Engineer: The target is a diguanylate cyclase from Rhodopseudomonas sp., possibly just one domain of it: MARSRRNGTPVALVAFDLDHFKAINDTGGHATGDRVLQVFAEVCGRILRPGDLIGRIGGEKFAAIMPGSGIEAGYALAERVRKAVAEAGAIVDGSPVNCTVSGGVVASSAPDDDIYALLRQADIGLYRAKSLGRDRIECFGTTNQSHAA

The starting design is a 72-residue minibinder: DEEEVLKYFKILLEFFEKNGLDDYVKSVKFLKRQFKKVIKSNREDNEKLFRLIKSFLAQLYLIYLAYKKKLQ

Backbone model:
């Protein structure tokens, strides 16, 4: 119940992790890894909408927040980011890097939502995305009825 | 410094509200609420959470500067 419910403002959160980032650094050096991080940020800048934000959590891990959005909007954004990263990350500065990203999505409309809990829940989806072969987006606590896997 | 971060939230919220930028208002309000929860907690991940919230805040601050320049 996303649109007219007033129990709390909905929020979606996506946890992203660049696939095989250590191997990218090991093969192409830190300069290649830094360029891959720039590619990811540029993709997000094109795809995120007004009010959406992307932040870095670790070396290759990022979190996007989408205040006012539910799980379907969060999944759609994450999937668009995934596809664009696969395209932009195939060749980086003339070298075949073949960078992809995995993601986990969660949404909440609870009025007392907690970014820590949202991050943990998104991480569960992210872990599933990695275990299913990477380069994919998985939702926490939602059926797959309306999602492409 | 917690007090300085809260000052930035106030500046951003006032600007985005004044200029009818409701999508960014939602974001500032969400982040401010989360920041307040983090400064009250003793979680092991507080440093990571502070870094994340500050990263989001810096992003909003750049958006604010861009709009401020455009509206001059």
């Amino acid at each position: 119940m996303a649109r007219s419910r007033r129990n709390g403002t909905p929020v979606a959160l996506v946890a992203f992790d660049l696939d095989h980032f250590k191997a990218i650094n090991d093969t192409g050096g830190h300069a290649t890894g830094d360029r891959v991080l720039q590619v990811f940020a540029e993709v997000c800048g094109r795809i995120l909408r007004p009010g959406d934000l992307i932040g870095r959590i670790g070396g290759e891990k990022f979190a996007a927040i989408m205040p006012g959005s539910g799980i379907e909007a969060g999944y759609a954004l994450a999937e668009r980011v995934r596809k664009a990263v696969a395209e932009a990350g195939a060749i980086v500065d003339g070298s075949p890097v073949n960078c992809t990203v995995s993601g986990g999505v969660v949404a909440s409309s609870a009025p007392d939502d907690d970014i820590y809990a949202l991050l943990r829940q998104a991480d569960i989806g992210l872990y599933r995305a990695k275990s299913l072969g990477r380069d994919r987006i998985e939702c926490f606590g939602t059926t797959n009825q309306s999602h492409a896997a | 410094d917690e007090e300085e971060v809260l000052k930035y939230f106030k500046i951003l919220l006032e600007f985005f509200e004044k200029n009818g930028l409701d999508d960014y208002v939602k974001s500032v309000k969400f982040l401010k609420r989360q920041f307040k929860k983090v400064i009250k907690s003793n979680r092991e991940d507080n440093e990571k959470l502070f870094r994340l919230i500050k990263s989001f805040l810096a992003q909003l601050y750049l958006i604010y500067l861009a709009y401020k320049k455009k509206l001059q």

Where do they meet?

Analyst: The binder's second and third helices cover hydrophobic target strand residues, including V11, L53, I54 and I65. Beside these lie the target's P50–G51 loop, its acidic D112–D114 loop and a helix bearing I115, Y116 and L119. All structures and binding changes here are computed predictions, not observations.

Engineer: The first candidate is K26->M/F30->L/L52->F. Binder K26 grazes target P67, F30 rests on target V11 and I65, and L52 meets target G55 and L119.

Analyst: It is predicted to bind much more weakly. M26 lies against target P67 and F52 reaches target I57, I115 and L119, but L30 leaves V11 and I65 for I115. Losing the ring over that hydrophobic patch may hurt, though the swaps aren't separated.

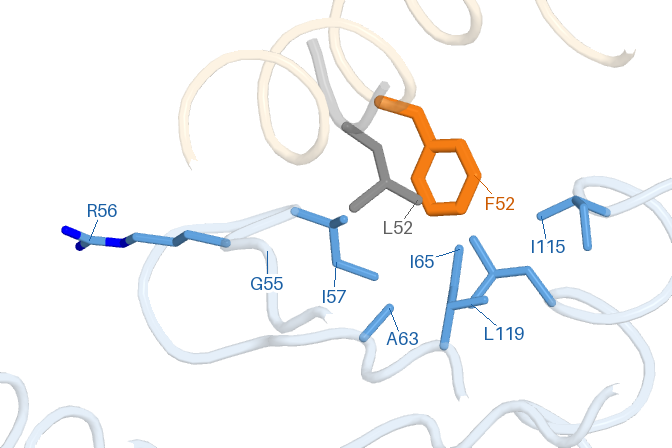
L52->F near target I57, I115 and L119, with the old side chain gray, the new one orange and target residues blue. Only one of the repeated predictions is pictured each time, with dashes for its possible hydrogen bonds; the description keeps to bonds found in a majority of the models.

Engineer: What about D23->S/R33->S/L52->I? D23 touches target P50, R33 brushes target P111, and L52 sits against target G55 and L119.

Analyst: That is inferior to the start by the score. S23 hydrogen-bonds to the target's P50 backbone, S33 makes no lasting contact, and I52 trades target G55 for I57. Binder L31 also loses target I65. Perhaps isoleucine's branching fits less well than leucine.

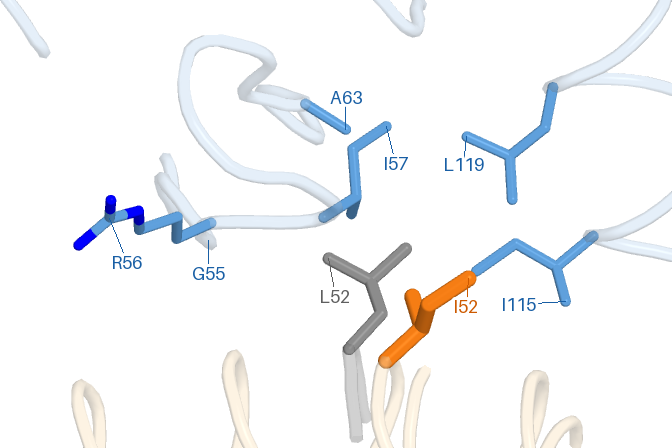
L52->I beside target G55, I57 and L119.

Engineer: Take L31->M/K37->R/R43->P. L31 contacts target I65, and K37 hydrogen-bonds to the backbone of target D112 and D113. R43 forms a salt bridge with target D114 and touches Y116.

Analyst: The combination is predicted to be deleterious. M31 moves to target L53 and R37 keeps the backbone bonds, but P43 holds nothing on the target. The missing salt bridge is a plausible cost.

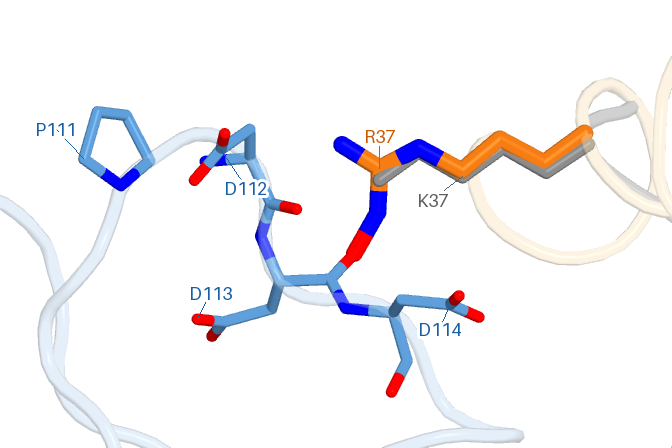
K37->R at the target loop from P111 to D114.

Engineer: And S27->Q/R33->G/K37->D? S27 nestles against target G51, bonding to its backbone. R33 skims target P111, and K37 bonds to the acidic loop's backbone.

Analyst: Predicted binding is far weaker, with no reliable placement of the binder, so explanations are guesses. Aspartate could repel the acidic loop, glutamine could crowd target G51, and glycine tends to destabilize helices.

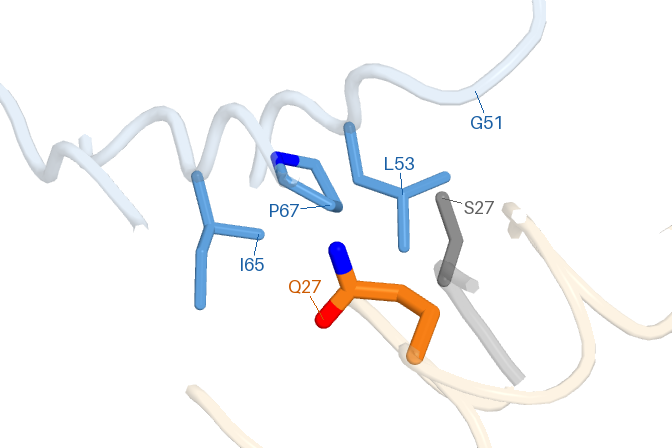
S27->Q near target G51, L53, I65 and P67.

Engineer: Next is K37->M/R43->L/L52->F. That replaces the lysine bonded to the target's acidic loop, the arginine paired with target D114, and the leucine against target G55 and L119.

Analyst: It is predicted to bind more weakly, so the start remains the running best. M37 touches target D112 and D114 without hydrogen bonds, L43 has no stable partner, and F52 meets target I57 and L119. Removing two positive charges beside an acidic loop probably contributes.

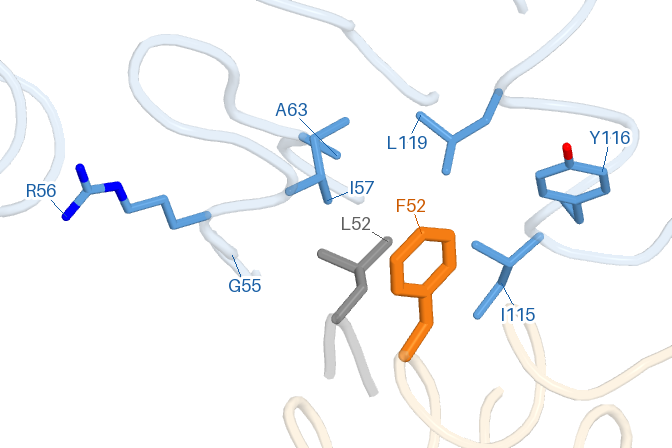
L52->F among target I57, I115, Y116 and L119.

Engineer: How does D23->V/S27->W/F56->V fare? D23 touches target P50, S27 bonds to target G51, and F56 spreads across target L53, I54, G55, A63 and I65.

Analyst: By the score, it is greatly inferior. W27 keeps the backbone bond and extends to target D52, L53, I65 and P67. However, V23 only grazes the target, binder Y24 loses target P50 and G51, and V56 retains just target L53. The tryptophan may pry that end away while valine leaves the center underfilled.

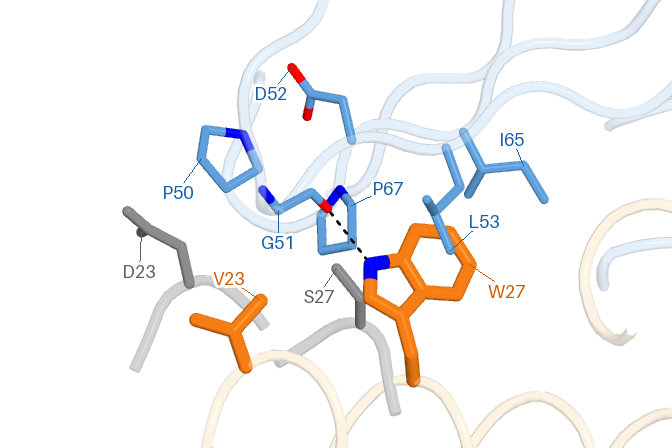
S27->W and D23->V near target P50, G51, L53 and P67.

Engineer: Consider F30->Y/R43->K/L49->N. F30 covers target V11 and I65, R43 engages target D114 and Y116, and L49 leans on Y116.

Analyst: This candidate is predicted to bind more tightly and becomes the running best. Y30 keeps the ring's contacts and adds target P67, while K43 preserves the salt bridge. N49 touches target D114 and Y116 and hydrogen-bonds to the Y116 backbone. Binder K26 and K48 also settle against target P67 and Y116, respectively. The amide may help by satisfying an exposed backbone group, which leucine cannot do, but no swap earns the credit alone.

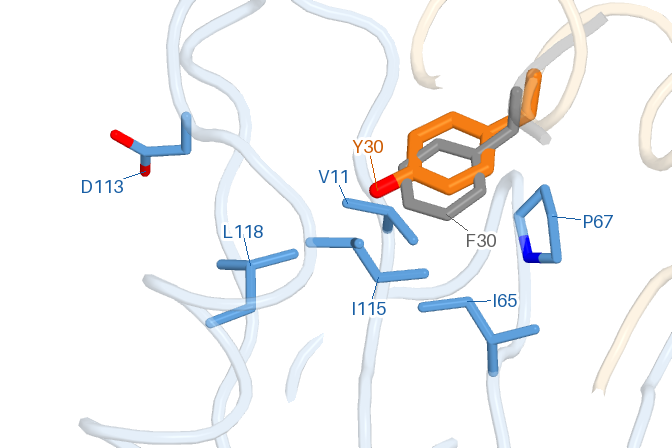
F30->Y over target V11, I65 and P67.

Engineer: From there, what of Y30->R/L31->T/Q59->H? Y30 covers target V11, I65 and P67, and L31 skims target L53 and I115. Q59 touches target L53 and I54, bonding to the I54 backbone.

Analyst: It is predicted to be strongly deleterious. H59 preserves glutamine's contacts and T31 remains marginal. R30 gains a salt bridge with target D113 but abandons I65 and P67, and binder N49 loses its backbone bond. A charge pair seems a poor substitute for aromatic coverage here.

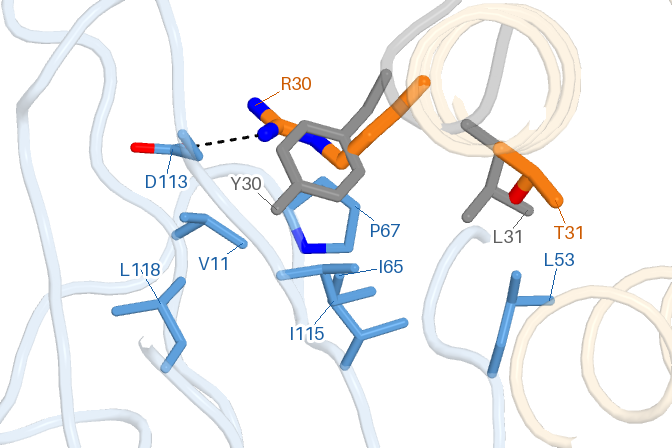
Y30->R and L31->T near target V11, L53, I65 and D113.

Engineer: Now K48->R/L52->K/I53->N. K48 rests on and hydrogen-bonds to target Y116, L52 contacts target I115 and L119, and binder I53 meets target I115.

Analyst: The prediction is for much weaker binding, and no trustworthy pose emerges. Putting a charge and an amide against the target's hydrophobic helix face would probably cost hydration with little in return.

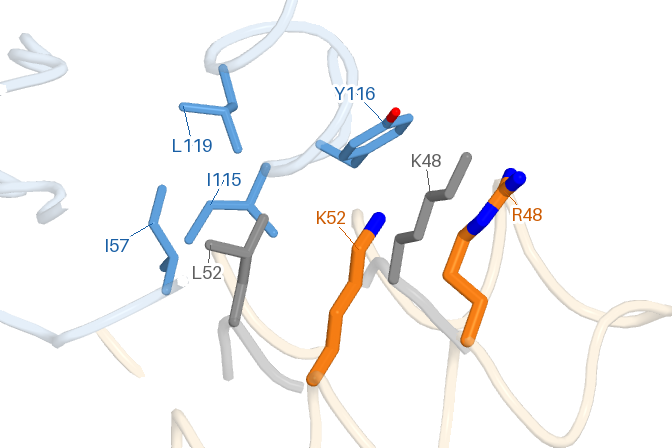
L52->K and K48->R laid onto the earlier design's pose, near target I115, Y116 and L119.

Engineer: What happens with K37->S/N49->H/S55->D? K37 bonds to the target backbone from P111 to D113. N49 touches target D114 and bonds to the Y116 backbone, and binder S55 grazes target G55 and R56.

Analyst: It comes out far inferior by the score. D55 finds the target's R56 backbone, but S37 loses hold of the loop, and H49 touches target Y116 without the hydrogen bond. Serine is probably too short, and histidine may lack the amide's geometry.

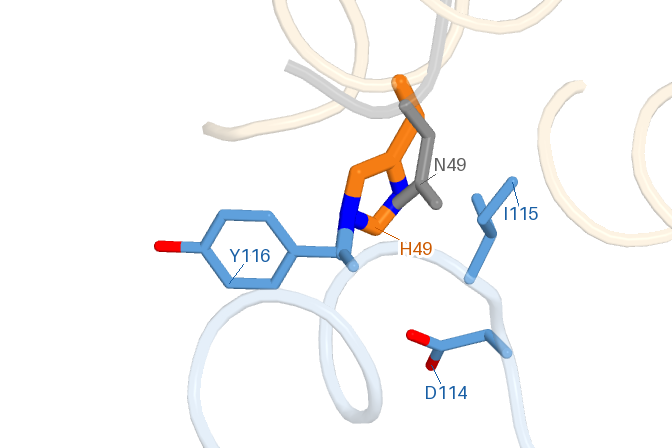
N49->H beside target D114, I115 and Y116.

Engineer: Then K7->R/S55->I/Q59->H. K7 has no regular target contact, S55 brushes target G55 and R56, and Q59 meets target L53 and bonds to the I54 backbone.

Analyst: These swaps are predicted to be beneficial, giving a new running best. R7 stays out of the interface, H59 keeps the backbone bond, and I55 lies against target G55 and I57. Binder R51 gains a bond to the target's I57 backbone, and Y30 reaches target I115. Isoleucine filling space left by serine is a likely reason, though it isn't isolated. Q59->H also appeared in a much poorer candidate, so its own effect is unclear.

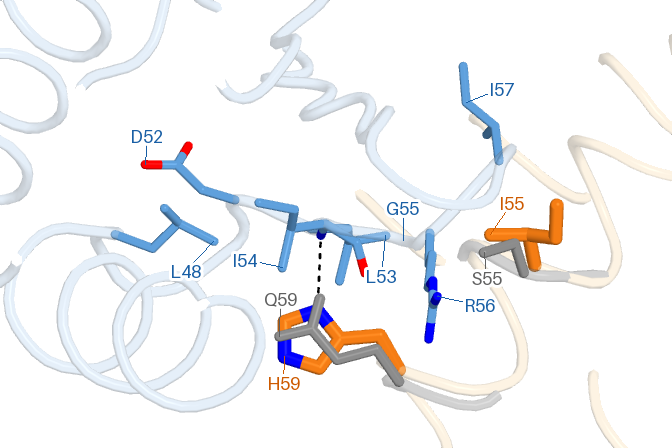
Q59->H and S55->I along target L53, I54, G55 and I57.

Engineer: With those carried forward, how about Y24->Q/R33->K/L60->A? Y24 rests on target P50 and G51, R33 has no lasting partner, and L60 touches target L53.

Analyst: It is predicted to be neutral, and the running best stands. Q24 only skims the target loop, K33 stays free, and A60 still reaches target L53. Large side chains appear dispensable at 24 and 60.

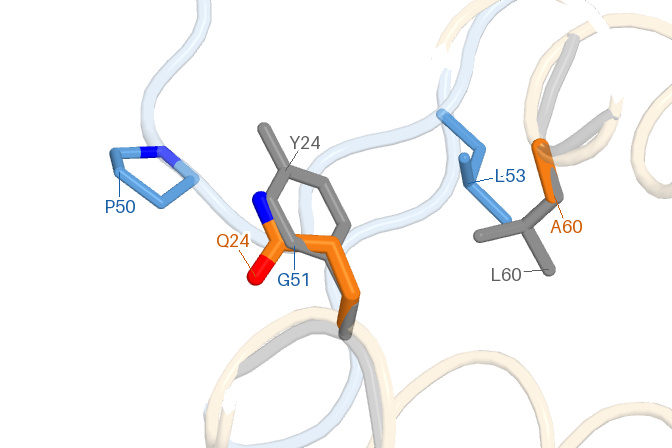
Y24->Q and L60->A near target P50, G51 and L53.

Engineer: And K26->M/K40->D/F56->L? K26 touches target P67, K40 has no stable contact, and F56 spans target L53, I54, A63, A64, I65 and I115.

Analyst: Predicted binding is about the same, so these aren't kept. M26 retains target P67, D40 remains unengaged, and L56 holds target L53, I54 and I65. Leucine apparently covers enough of the center, whereas the earlier valine reached only L53.

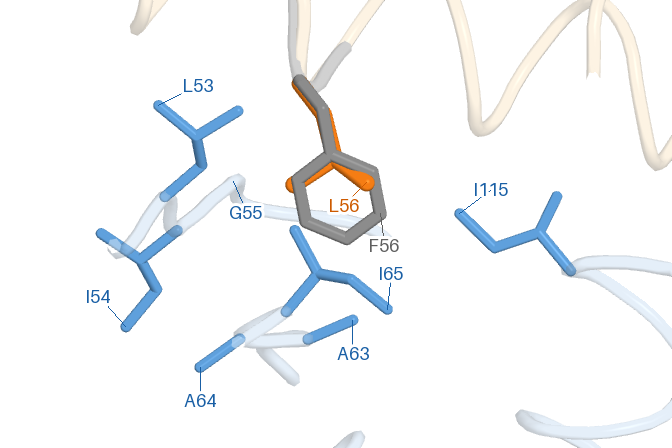
F56->L over target L53, I54, A63 and I65.

Engineer: Take K26->M/L31->A/Q34->D. K26 meets target P67, and L31 brushes target L53 and I115. Q34 rests against target I115 and bonds to the backbone of D113 and I115.

Analyst: This one is predicted to bind far more weakly and has no dependable pose. K26->M was tolerated in the last candidate, which points toward the other swaps. Aspartate lacks glutamine's hydrogen-bond donor and brings negative charge to the acidic loop, while alanine may loosen the binder's own packing.

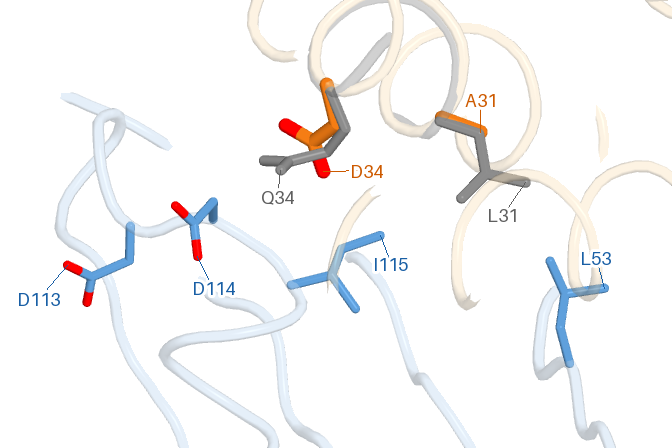
Q34->D and L31->A laid onto the earlier design's pose, near target L53, D113, D114 and I115.

Engineer: What about R51->A/F56->L/L60->R? R51 bonds to the target's I57 backbone, F56 covers the central strands, and L60 contacts target L53.

Analyst: It is much inferior by the score, and the binder's position is uncertain. F56->L was tolerated before, so the likelier causes are the loss of R51's bond or a bulky charge beside hydrophobic target L53.

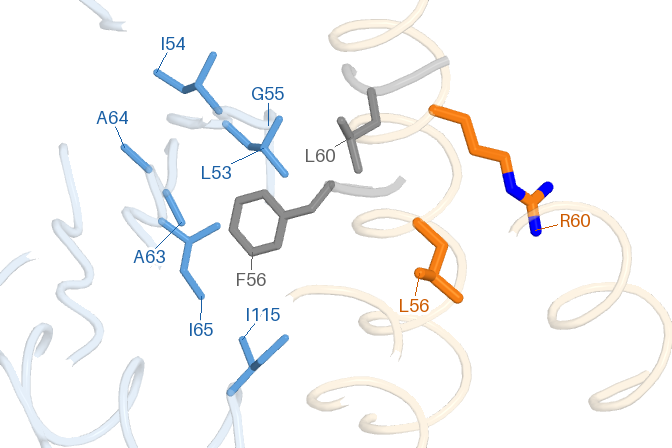
F56->L and L60->R laid onto the earlier design's pose, near target L53, I54 and I65.

Engineer: Next, D45->M/K48->W/N49->R. All three touch target Y116, and N49 also hydrogen-bonds to target D114 and the backbone of I115 and Y116.

Analyst: The set is predicted to be highly deleterious, and the pose shifts. M45 lands on target T9, V11 and P67, W48 on a patch including V11, I65 and I115, and R49 bonds to the target's G51 backbone. These new contacts apparently cannot replace the grip around Y116.

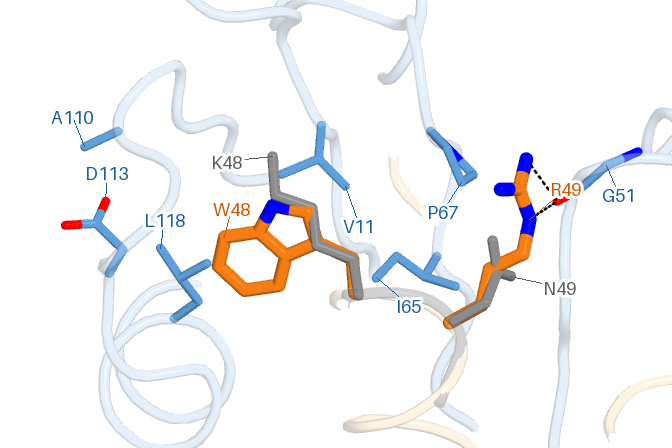
N49->R and K48->W, with the old binder laid onto the new pose, near target V11, G51, I65 and P67.

Engineer: And S27->V/Q34->R/I55->H? S27 bonds to the target's G51 backbone, Q34 to that of D113 and I115, and I55 lies against target G55 and I57.

Analyst: Much weaker binding is predicted. V27 touches target G51, L53 and P67 but has no hydroxyl to bond with. R34 bonds to the backbone of target P111 and D113, giving up the I115 bond. H55 bonds to the target's R56 backbone but leaves G55, and binder R51 loses its bond. The original side chains probably fit these spots more closely.

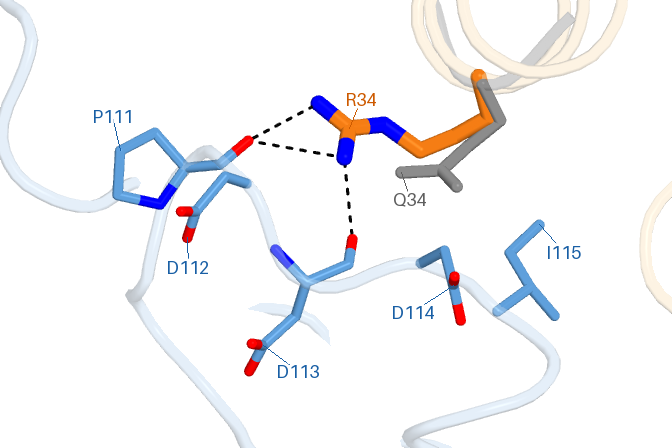
Q34->R beside target P111, D113 and I115.

Engineer: Which design is best overall?

Analyst: The one carrying K7->R/F30->Y/R43->K/L49->N/S55->I/Q59->H: DEEEVLRYFKILLEFFEKNGLDDYVKSVKYLKRQFKKVIKSNKEDNEKNFRLIKIFLAHLYLIYLAYKKKLQ

It is predicted to bind much more tightly than the start, with a confidently modelled interface.

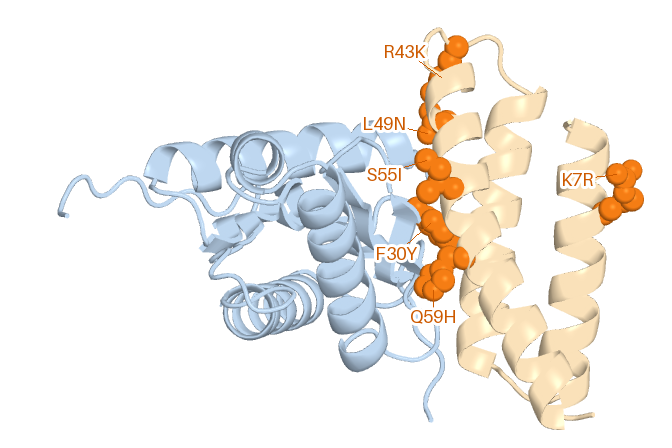
The final complex, with the target pale blue, the binder pale orange and side chains that differ from the start as orange spheres.

Engineer: So what does this target want from a binder?

Analyst: The swaps came in groups, so these preferences are inferences. The predictions favor a hydrophobic center: an aromatic ring at binder 30 over target V11, I65 and P67, phenylalanine or leucine at 56 over target L53 and I54, leucine at 52 against target I115 and L119, and isoleucine at 55 beside target G55 and I57.

Around it, they favor polar side chains that reach the target's backbone. Binder S27 serves target G51, Q34 and N49 serve the stretch from D113 to Y116, R51 serves I57, and histidine or glutamine at 59 serves I54. Lysine at 37 and a positive charge at 43 appear to suit the acidic loop, while 24, 26 and 60 allow some variation.

They disfavor acids facing that loop, charges on the hydrophobic patches, larger residues at 27, and trading the backbone bonds at 34 and 49 for contacts elsewhere.